# Reading a nanobody's interface with cingulin

The starting design is a 116-residue nanobody modelled against helices of cingulin from Lactococcus chungangensis, possibly just one domain of that protein. All structures and outcomes here are computed, not measured.

Target: MVNRDKSADERFQYNVKIQHHEQQMDEFSHDFCRYLEQLSRTRDTLRRNFESEMSLREESRDRNAKYDSALEETQYHFRQRLRLFDEQLETGEHLRHKAMHQLDDEREQLLKERNSLPWE

Starting binder: EVQLVESGGGLVQAGGSLRLSCAASGSISSALVMGWYRQAPGKQRVVVASIFSSGSTDYSNSVKGRFTISRDNAKNTVYLQMNSLKPEDTAVYYCWLFTRSFNQYWGQGTQVTVSS

This is the structural model for those sequences.
């Protein structure tokens, strides 16, 4: 007499799907984090280039009020660009959180389906 | 490889409506999230709406209550219904998706112009 799991083939197929999904989640998380790091480095480079430009302008600043007004306008436009980068980073973080939650829900669904298979 | 083609843009008066369509070539079964971005002249491309494979949706605050994103998996198409349009909605609208393997795809964009 053989005491066998009558769902053995289906259970094995679910286990393969679950392992593949977990690997896909790990790779996705790593790649998304790299993407956000690259975006953050771009923002940091922008900030450093702006700070360097402002230092050079301050050193060569004429005592004329026109140059003070131009500097303020440049700073305003730079701050607006940084705000847009910060919004892009915030949007990306929100998207990452929702994407990982969706992938985890899919993994949990596969587990539930496997665990619902009958035993002998 | 996925190609995205937008349609449905055009000129409309303020208060009017438009429906954008984004047809995908190939299967979108691997798509995790699809959505719409827009880029106004001289501005950065920003999110408008997204829809996940679960059916969960997100909207930017500027379009909540006016825009509705939906998808038709049988047609490999995502839609953006835009109601109560304002001149501020004038932009190039881009269809976008990314997959469970973190591949991103963009359409070429469709122009929406809202006149006052």
């Amino acid at each position: 007499m053989v005491n066998r799991d009558k769902s053995a083939d289906e259970r094995f197929q679910y286990n393969v799907k679950i392992q593949h999904h977990e690997q896909q989640m790990d790779e996705f998380s790593h790649d998304f984090c790299r993407y956000l790091e690259q975006l953050s480095r771009t923002r940091d480079t922008l900030r450093r280039n702006f700070e360097s430009e402002m230092s050079l302008r301050e050193e060569s600043r004429d005592r004329n009020a026109k140059y003070d007004s131009a500097l303020e306008e440049t700073q305003y436009h730079f701050r607006q660009r940084l705000r847009l980068f910060d919004e892009q980073l915030e949007t990306g973080e929100h998207l990452r959180h929702k994407a990982m939650h969706q992938l985890d829900d899919e993994r949990e669904q596969l587990l539930k389906e496997r665990n619902s298979l009958p035993w002998e | 490889e996925v190609q995205l083609v937008e349609s449905g843009g055009g000129l409309v008066q303020a208060g009017g409506s438009l429906r954008l369509s984004c047809a995908a070539s190939g299967s979108i079964s691997s798509a995790l999230v699809m959505g719409w971005y827009r880029q106004a002249p001289g501005k950065q491309r920003v999110v408008v709406a997204s829809i996940f494979s679960s059916g969960s949706t997100d909207y930017s605050n500027s379009v909540k209550g006016r825009f509705t994103i939906s998808r038709d998996n049988a047609k490999n198409t995502v839609y953006l219904q835009m109601n109560s349009l304002k001149p501020e909605d004038t932009a190039v609208y881009y269809c976008w998706l990314f997959t469970r393997s973190f591949n991103q795809y963009w359409g070429q964009g469709t122009q929406v112009t809202v006149s006052s």

Numbering runs sequentially along each chain, with no antibody scheme. The binder's CDR3 covers the target's aromatic F28, F32 and Y35, while CDR2 lies along target H94 to Q102. Between them, binder L32 in CDR1 touches target F28, A99, Q102 and L103. Each round edits the current lead, initially this design.

## The CDR2 and CDR3 footprints

Round 1 makes F52Y + T99I, predicted to fall far below the current lead. Binder F52 rests on target L95, K98 and A99, while T99 only grazes target F28. Tyrosine adds a hydroxyl that may be awkward to bury, but the variant has no reliable pose to check.

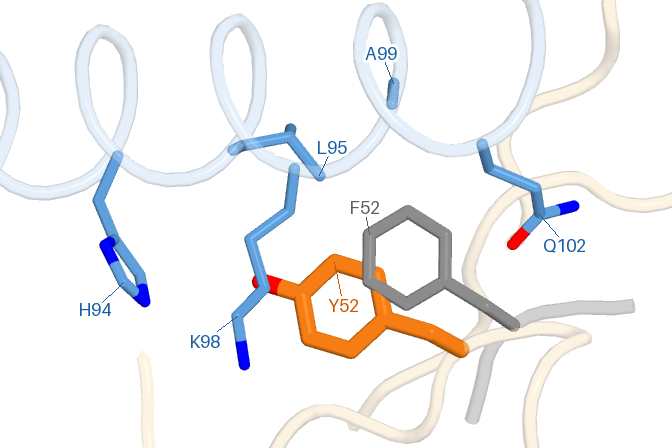
F52Y near target L95, K98 and A99, with the old side chain gray, the new one orange and target residues blue. Throughout, dashed lines are the polar contacts of just the one model drawn; the text goes by what most predictions agree on, which may be fewer bonds.

In round 2, the F52Q + F102I variant is predicted to bind much less strongly. Binder F102 in CDR3 normally spans target F28, D31, F32 and Y35. The model cannot place this variant confidently, though removing two rings plausibly costs much nonpolar contact.

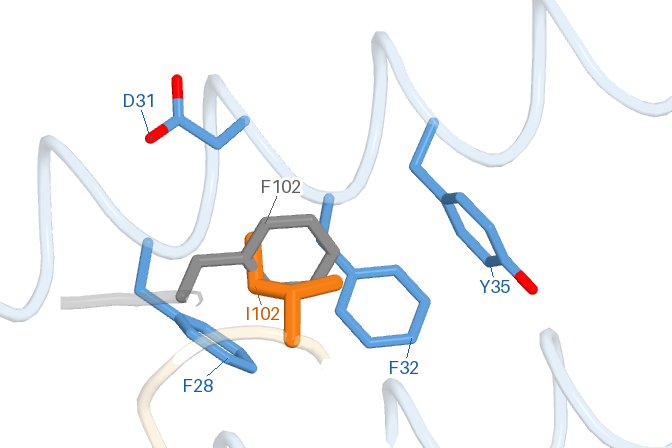
F102I beside target F28, D31, F32 and Y35.

Predicted binding after round 3, S101H + F102L: reduced. Binder S101 only brushes target Q24, F28 and D31, so I suspect the loss of the F102 ring, but an uncertain pose leaves crowding by histidine possible too.

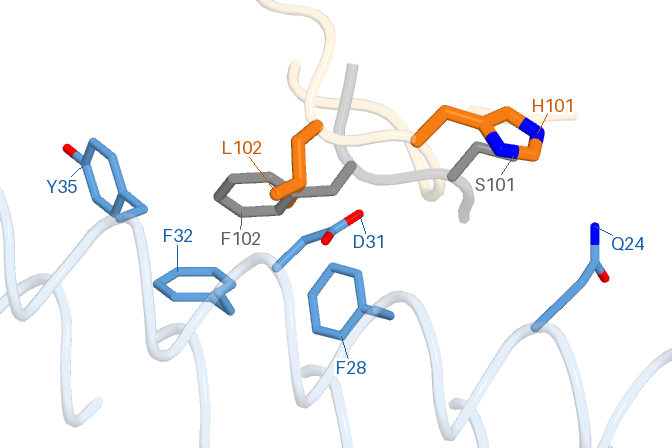
S101H + F102L near target Q24, F28, D31, F32 and Y35.

Round 4 brings D58Y + R100Q, which greatly underperforms the current lead in the prediction. Both edits remove salt bridges: binder D58 to target K98, and binder R100 to target E106. Losing both could explain the drop, although no dependable pose emerges.

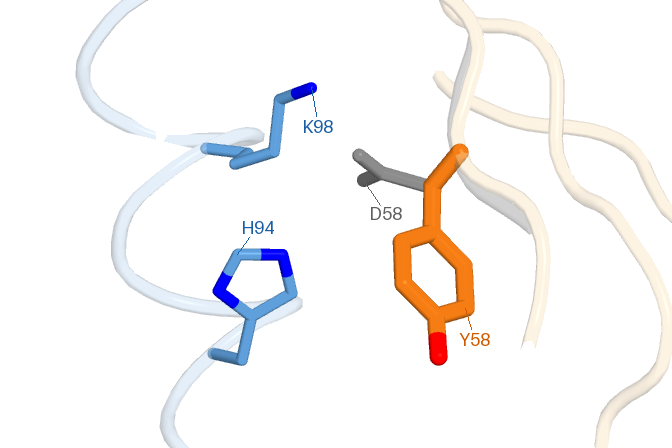
D58Y laid onto the earlier design's pose, near target H94 and K98.

Round 5's S54L + D58N variant is expected to bind about as strongly as the current lead, which stays. Binder N58 keeps the hydrogen bond to target H94 but loses the K98 salt bridge. Binder L54 packs against target Q102 and hydrogen-bonds to it through the backbone, and binder T57 gains a backbone bond to target K98. The bridge looks dispensable here, perhaps because these contacts compensate.

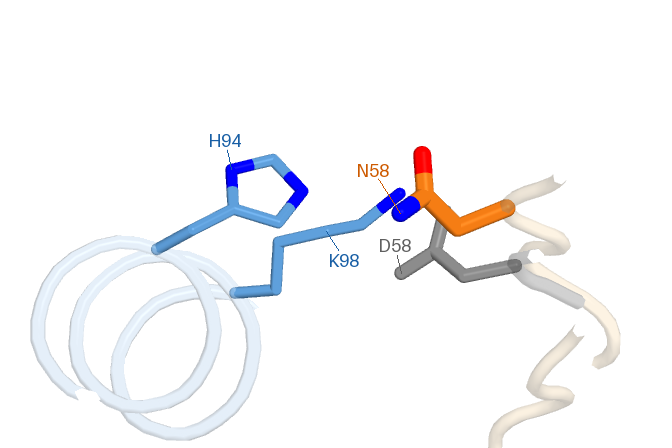
D58N beside target H94 and K98.

Computed binding after round 6, F52G + T99M: sharply reduced, with no trustworthy pose. Glycine removes the side chain covering target L95, K98 and A99, and may loosen CDR2. The effect of methionine at the peripheral position 99 cannot be separated out.

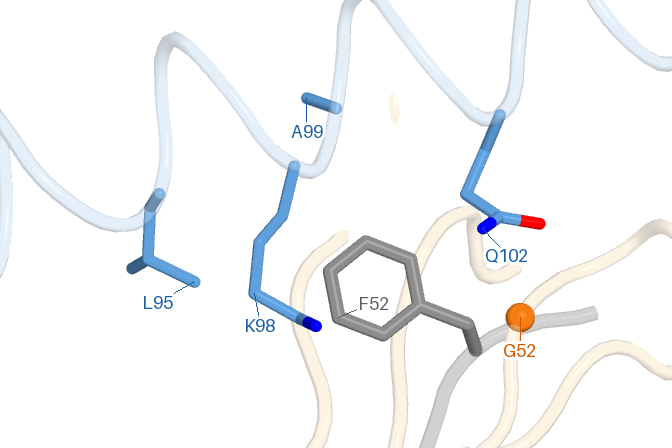
F52G near target L95, K98, A99 and Q102.

Round 7 gives the binder S53N + Q104N, predicted to trail the current lead. Binder S53 hydrogen-bonds to target Q102, whereas Q104 hardly reaches target Y35. The longer asparagine at 53 may spoil that bond's geometry, but the pose is too uncertain to tell.

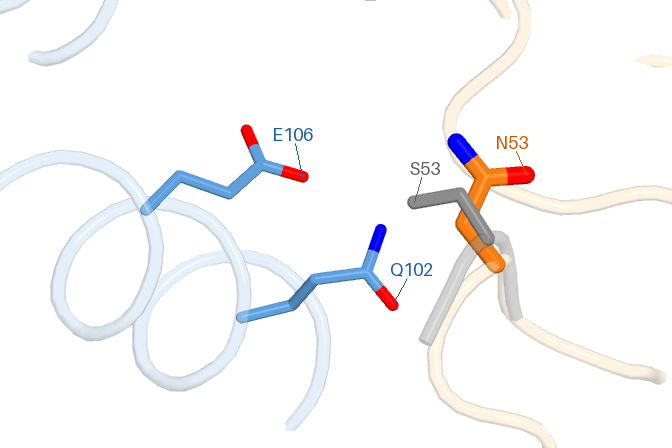
S53N near target Q102 and E106.

## The hydrophobic surface around target L95

In round 8, the T57K + F98M variant is predicted to bind far more strongly, and it becomes the current lead. Binder F98 touched target F28, F32 and A99; M98 keeps both aromatics and trades A99 for L95. Flexible methionine may fit between these side chains better than a rigid ring. Position 57 only skims target K98 before and after, so I lean toward M98 as the cause, though neither edit is tested alone.

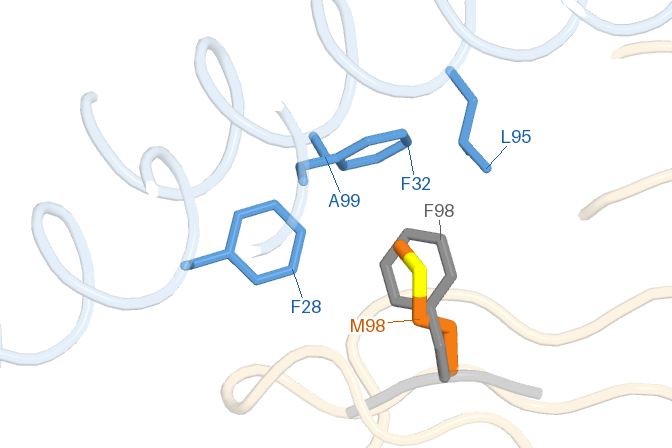
F98M among target F28, F32, L95 and A99.

Modelled binding after round 9, F52T + S101N: reduced. In the current lead, binder F52 covers target L95, K98, A99 and Q102, but threonine just grazes K98 and Q102. The binder's D58 salt bridge also goes. Binder N101 gains a hydrogen bond to target Q24, apparently too little to make up the difference.

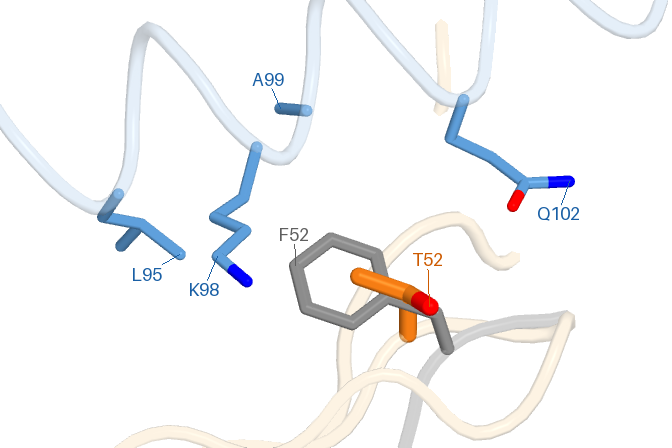
F52T near target L95, K98, A99 and Q102.

Round 10 introduces F52L + F102L, computed to lag far behind the current lead. Binder L52 loses target L95 and Q102, and binder L102 loses target Y35. Binder M98 also slips off target F28 and L95. Leucine is hydrophobic, but seems to lack the reach these sites need.

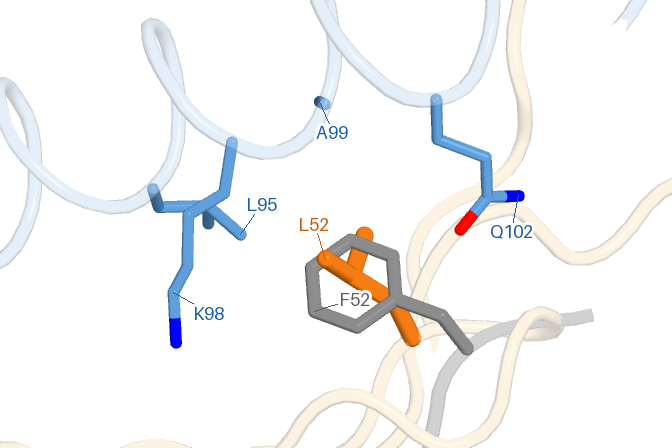
F52L near target L95, K98, A99 and Q102.

Round 11's F52W + S54L variant is predicted to bind more strongly and takes over as the current lead. Binder W52 meets the same target residues as phenylalanine, with a broader ring. L54 gives up serine's hydrogen bonds to target Q102 and packs along Q102, D105 and E106, whose side chains offer carbon surface despite their polar tips. Binder S56 and D58 lose hydrogen bonds too, so better packing appears to outweigh those losses. Either edit could be responsible.

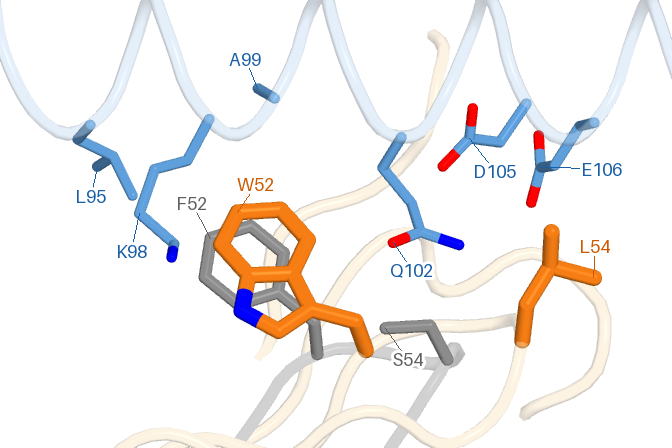
F52W + S54L against target L95, K98, A99, Q102, D105 and E106.

## The aromatic patch and the surface around target Q102

Predicted binding after round 12, S56D + F102E: reduced. Binder S56 had little contact, but D56 sits close to target D105. Binder E102 hydrogen-bonds to the backbone of target F32, yet loses Y35 and approaches D31. Both new carboxylates therefore face like charges and probably pay for it.

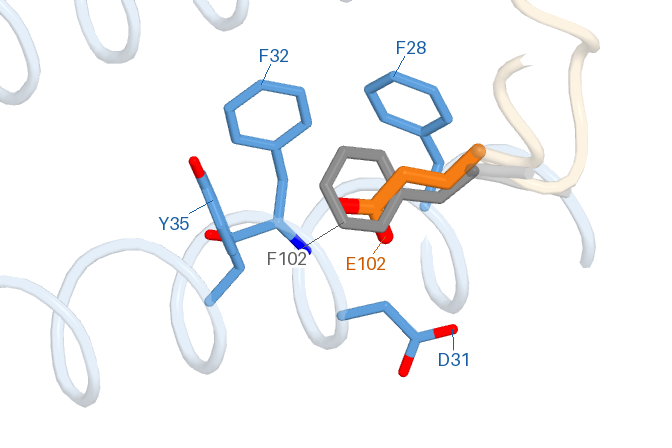
F102E beside target F28, D31, F32 and Y35.

Round 13 tries L32V + L54F, which the model puts far below the current lead, without a convincing pose. Valine may be too short to bridge target F28 and L103 as binder L32 does. A rigid ring at 54 might also fit poorly along target Q102, D105 and E106.

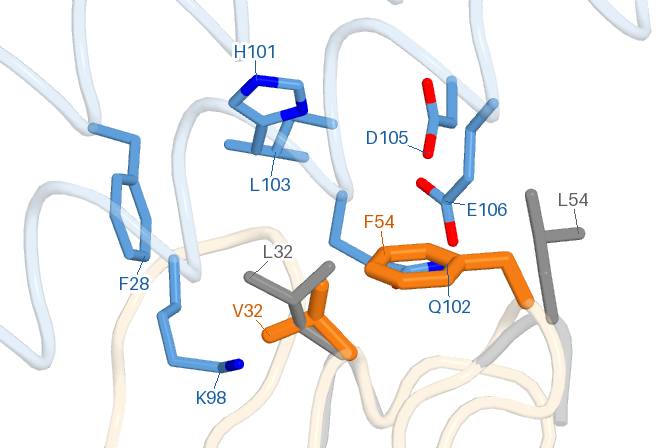
L32V + L54F laid onto the earlier design's pose, near target F28, Q102, L103, D105 and E106.

In round 14, the R100Y + F102I variant is predicted to bind less strongly. Binder Y100 keeps arginine's packing against target Q24, L103 and E106, but the E106 salt bridge becomes a hydrogen bond. Binder I102 misses target Y35. Either loss could contribute, and a new bond from binder S56 to target Q102 does not offset them.

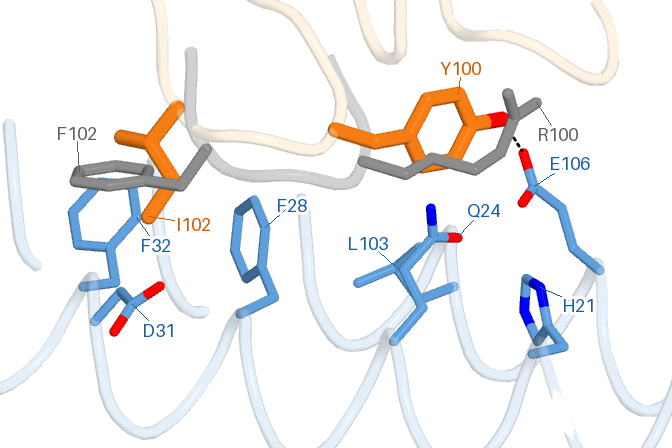
R100Y + F102I near target Q24, F28, D31, F32, L103 and E106.

Computed binding after round 15, W52F + F102L: reduced. Binder F52 now falls short of target L95, and L102 of target Y35. Binder D58 regains its hydrogen bond to target H94 but loses the K98 bridge. This fits a preference for broad rings at both sites without isolating either.

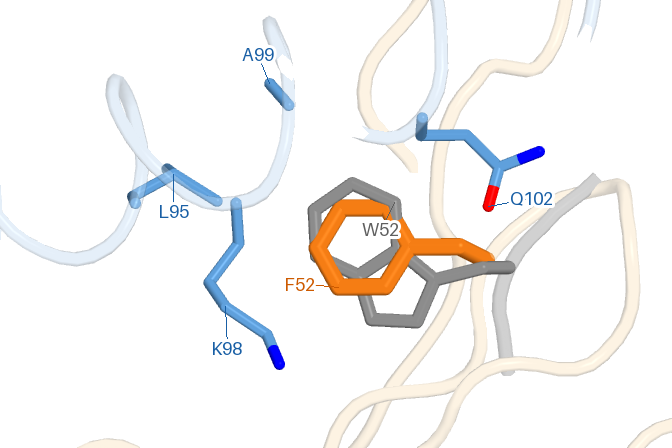
W52F near target L95, K98, A99 and Q102.

Round 16 makes L32G + L54Q, expected to perform far worse than the current lead. Glycine removes the binder side chain touching target F28, A99, Q102 and L103, and glutamine makes position 54 polar. Lost packing is my guess, as the variant cannot be placed reliably.

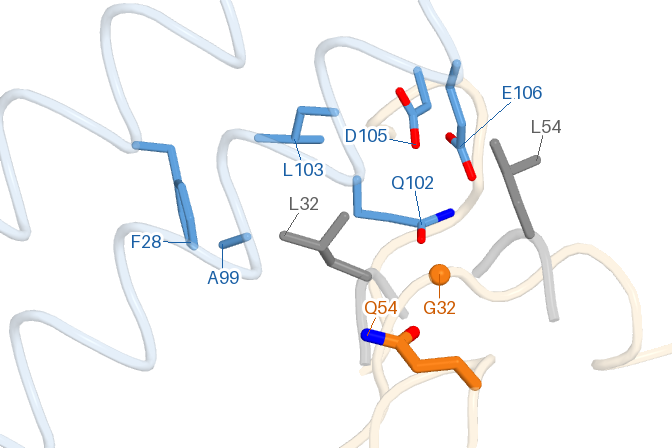
L32G + L54Q near target F28, A99, Q102, L103, D105 and E106.

Round 17's L54K + F102I variant is expected to bind much less strongly. Lysine might seem suited to target D105 and E106, but binder K54 only packs against E106 and forms no salt bridge. Binder I102 again misses target Y35. Binder L32 also loses target Q102 and L103, and binder S53 its bond to Q102, suggesting the disturbance spreads.

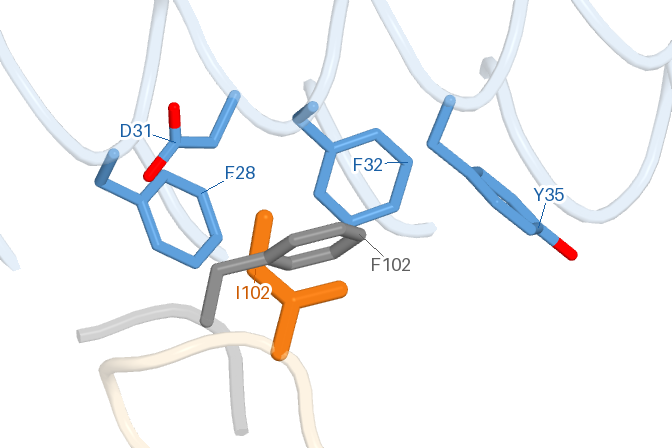
F102I beside target F28, D31, F32 and Y35.

## What the target asks of a binder

The best design is the round 11 lead, carrying F52W + S54L + T57K + F98M. It is predicted to bind far better than the start, with a confidently modelled interface.

Final binder: EVQLVESGGGLVQAGGSLRLSCAASGSISSALVMGWYRQAPGKQRVVVASIWSLGSKDYSNSVKGRFTISRDNAKNTVYLQMNSLKPEDTAVYYCWLMTRSFNQYWGQGTQVTVSS

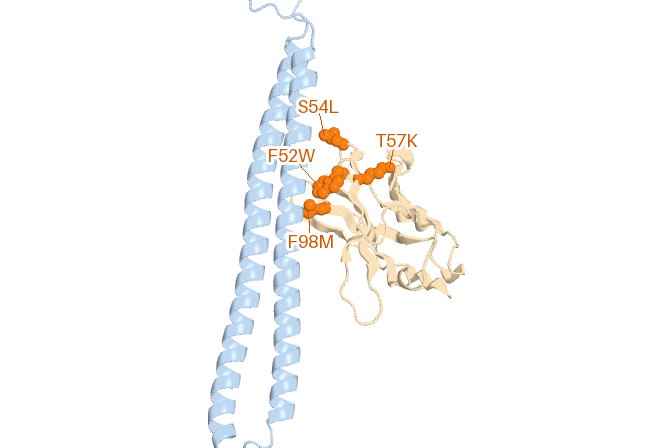
The whole final complex, with the target pale blue, the binder pale orange and side chains that differ from the start as orange spheres.

Edits always come in pairs, so preferences at single positions are inferences. The predictions favor broad nonpolar coverage: binder W52 over target L95 to Q102, flexible M98 against target F28, F32 and L95, and L32 between target F28 and L103. They favor phenylalanine at binder 102, since every replacement with a reliable pose misses target Y35.

Around this core, they favor leucine at binder 54, a small hydrogen-bonding serine at 53, and R100 paired with target E106. Binder D58 pairs with target K98, but that bridge seems more negotiable.

The predictions argue against shrinking binder positions 32, 52 or 102, and against placing acids beside target D31 or D105. An extra hydrogen bond does not appear to repay lost packing on this surface.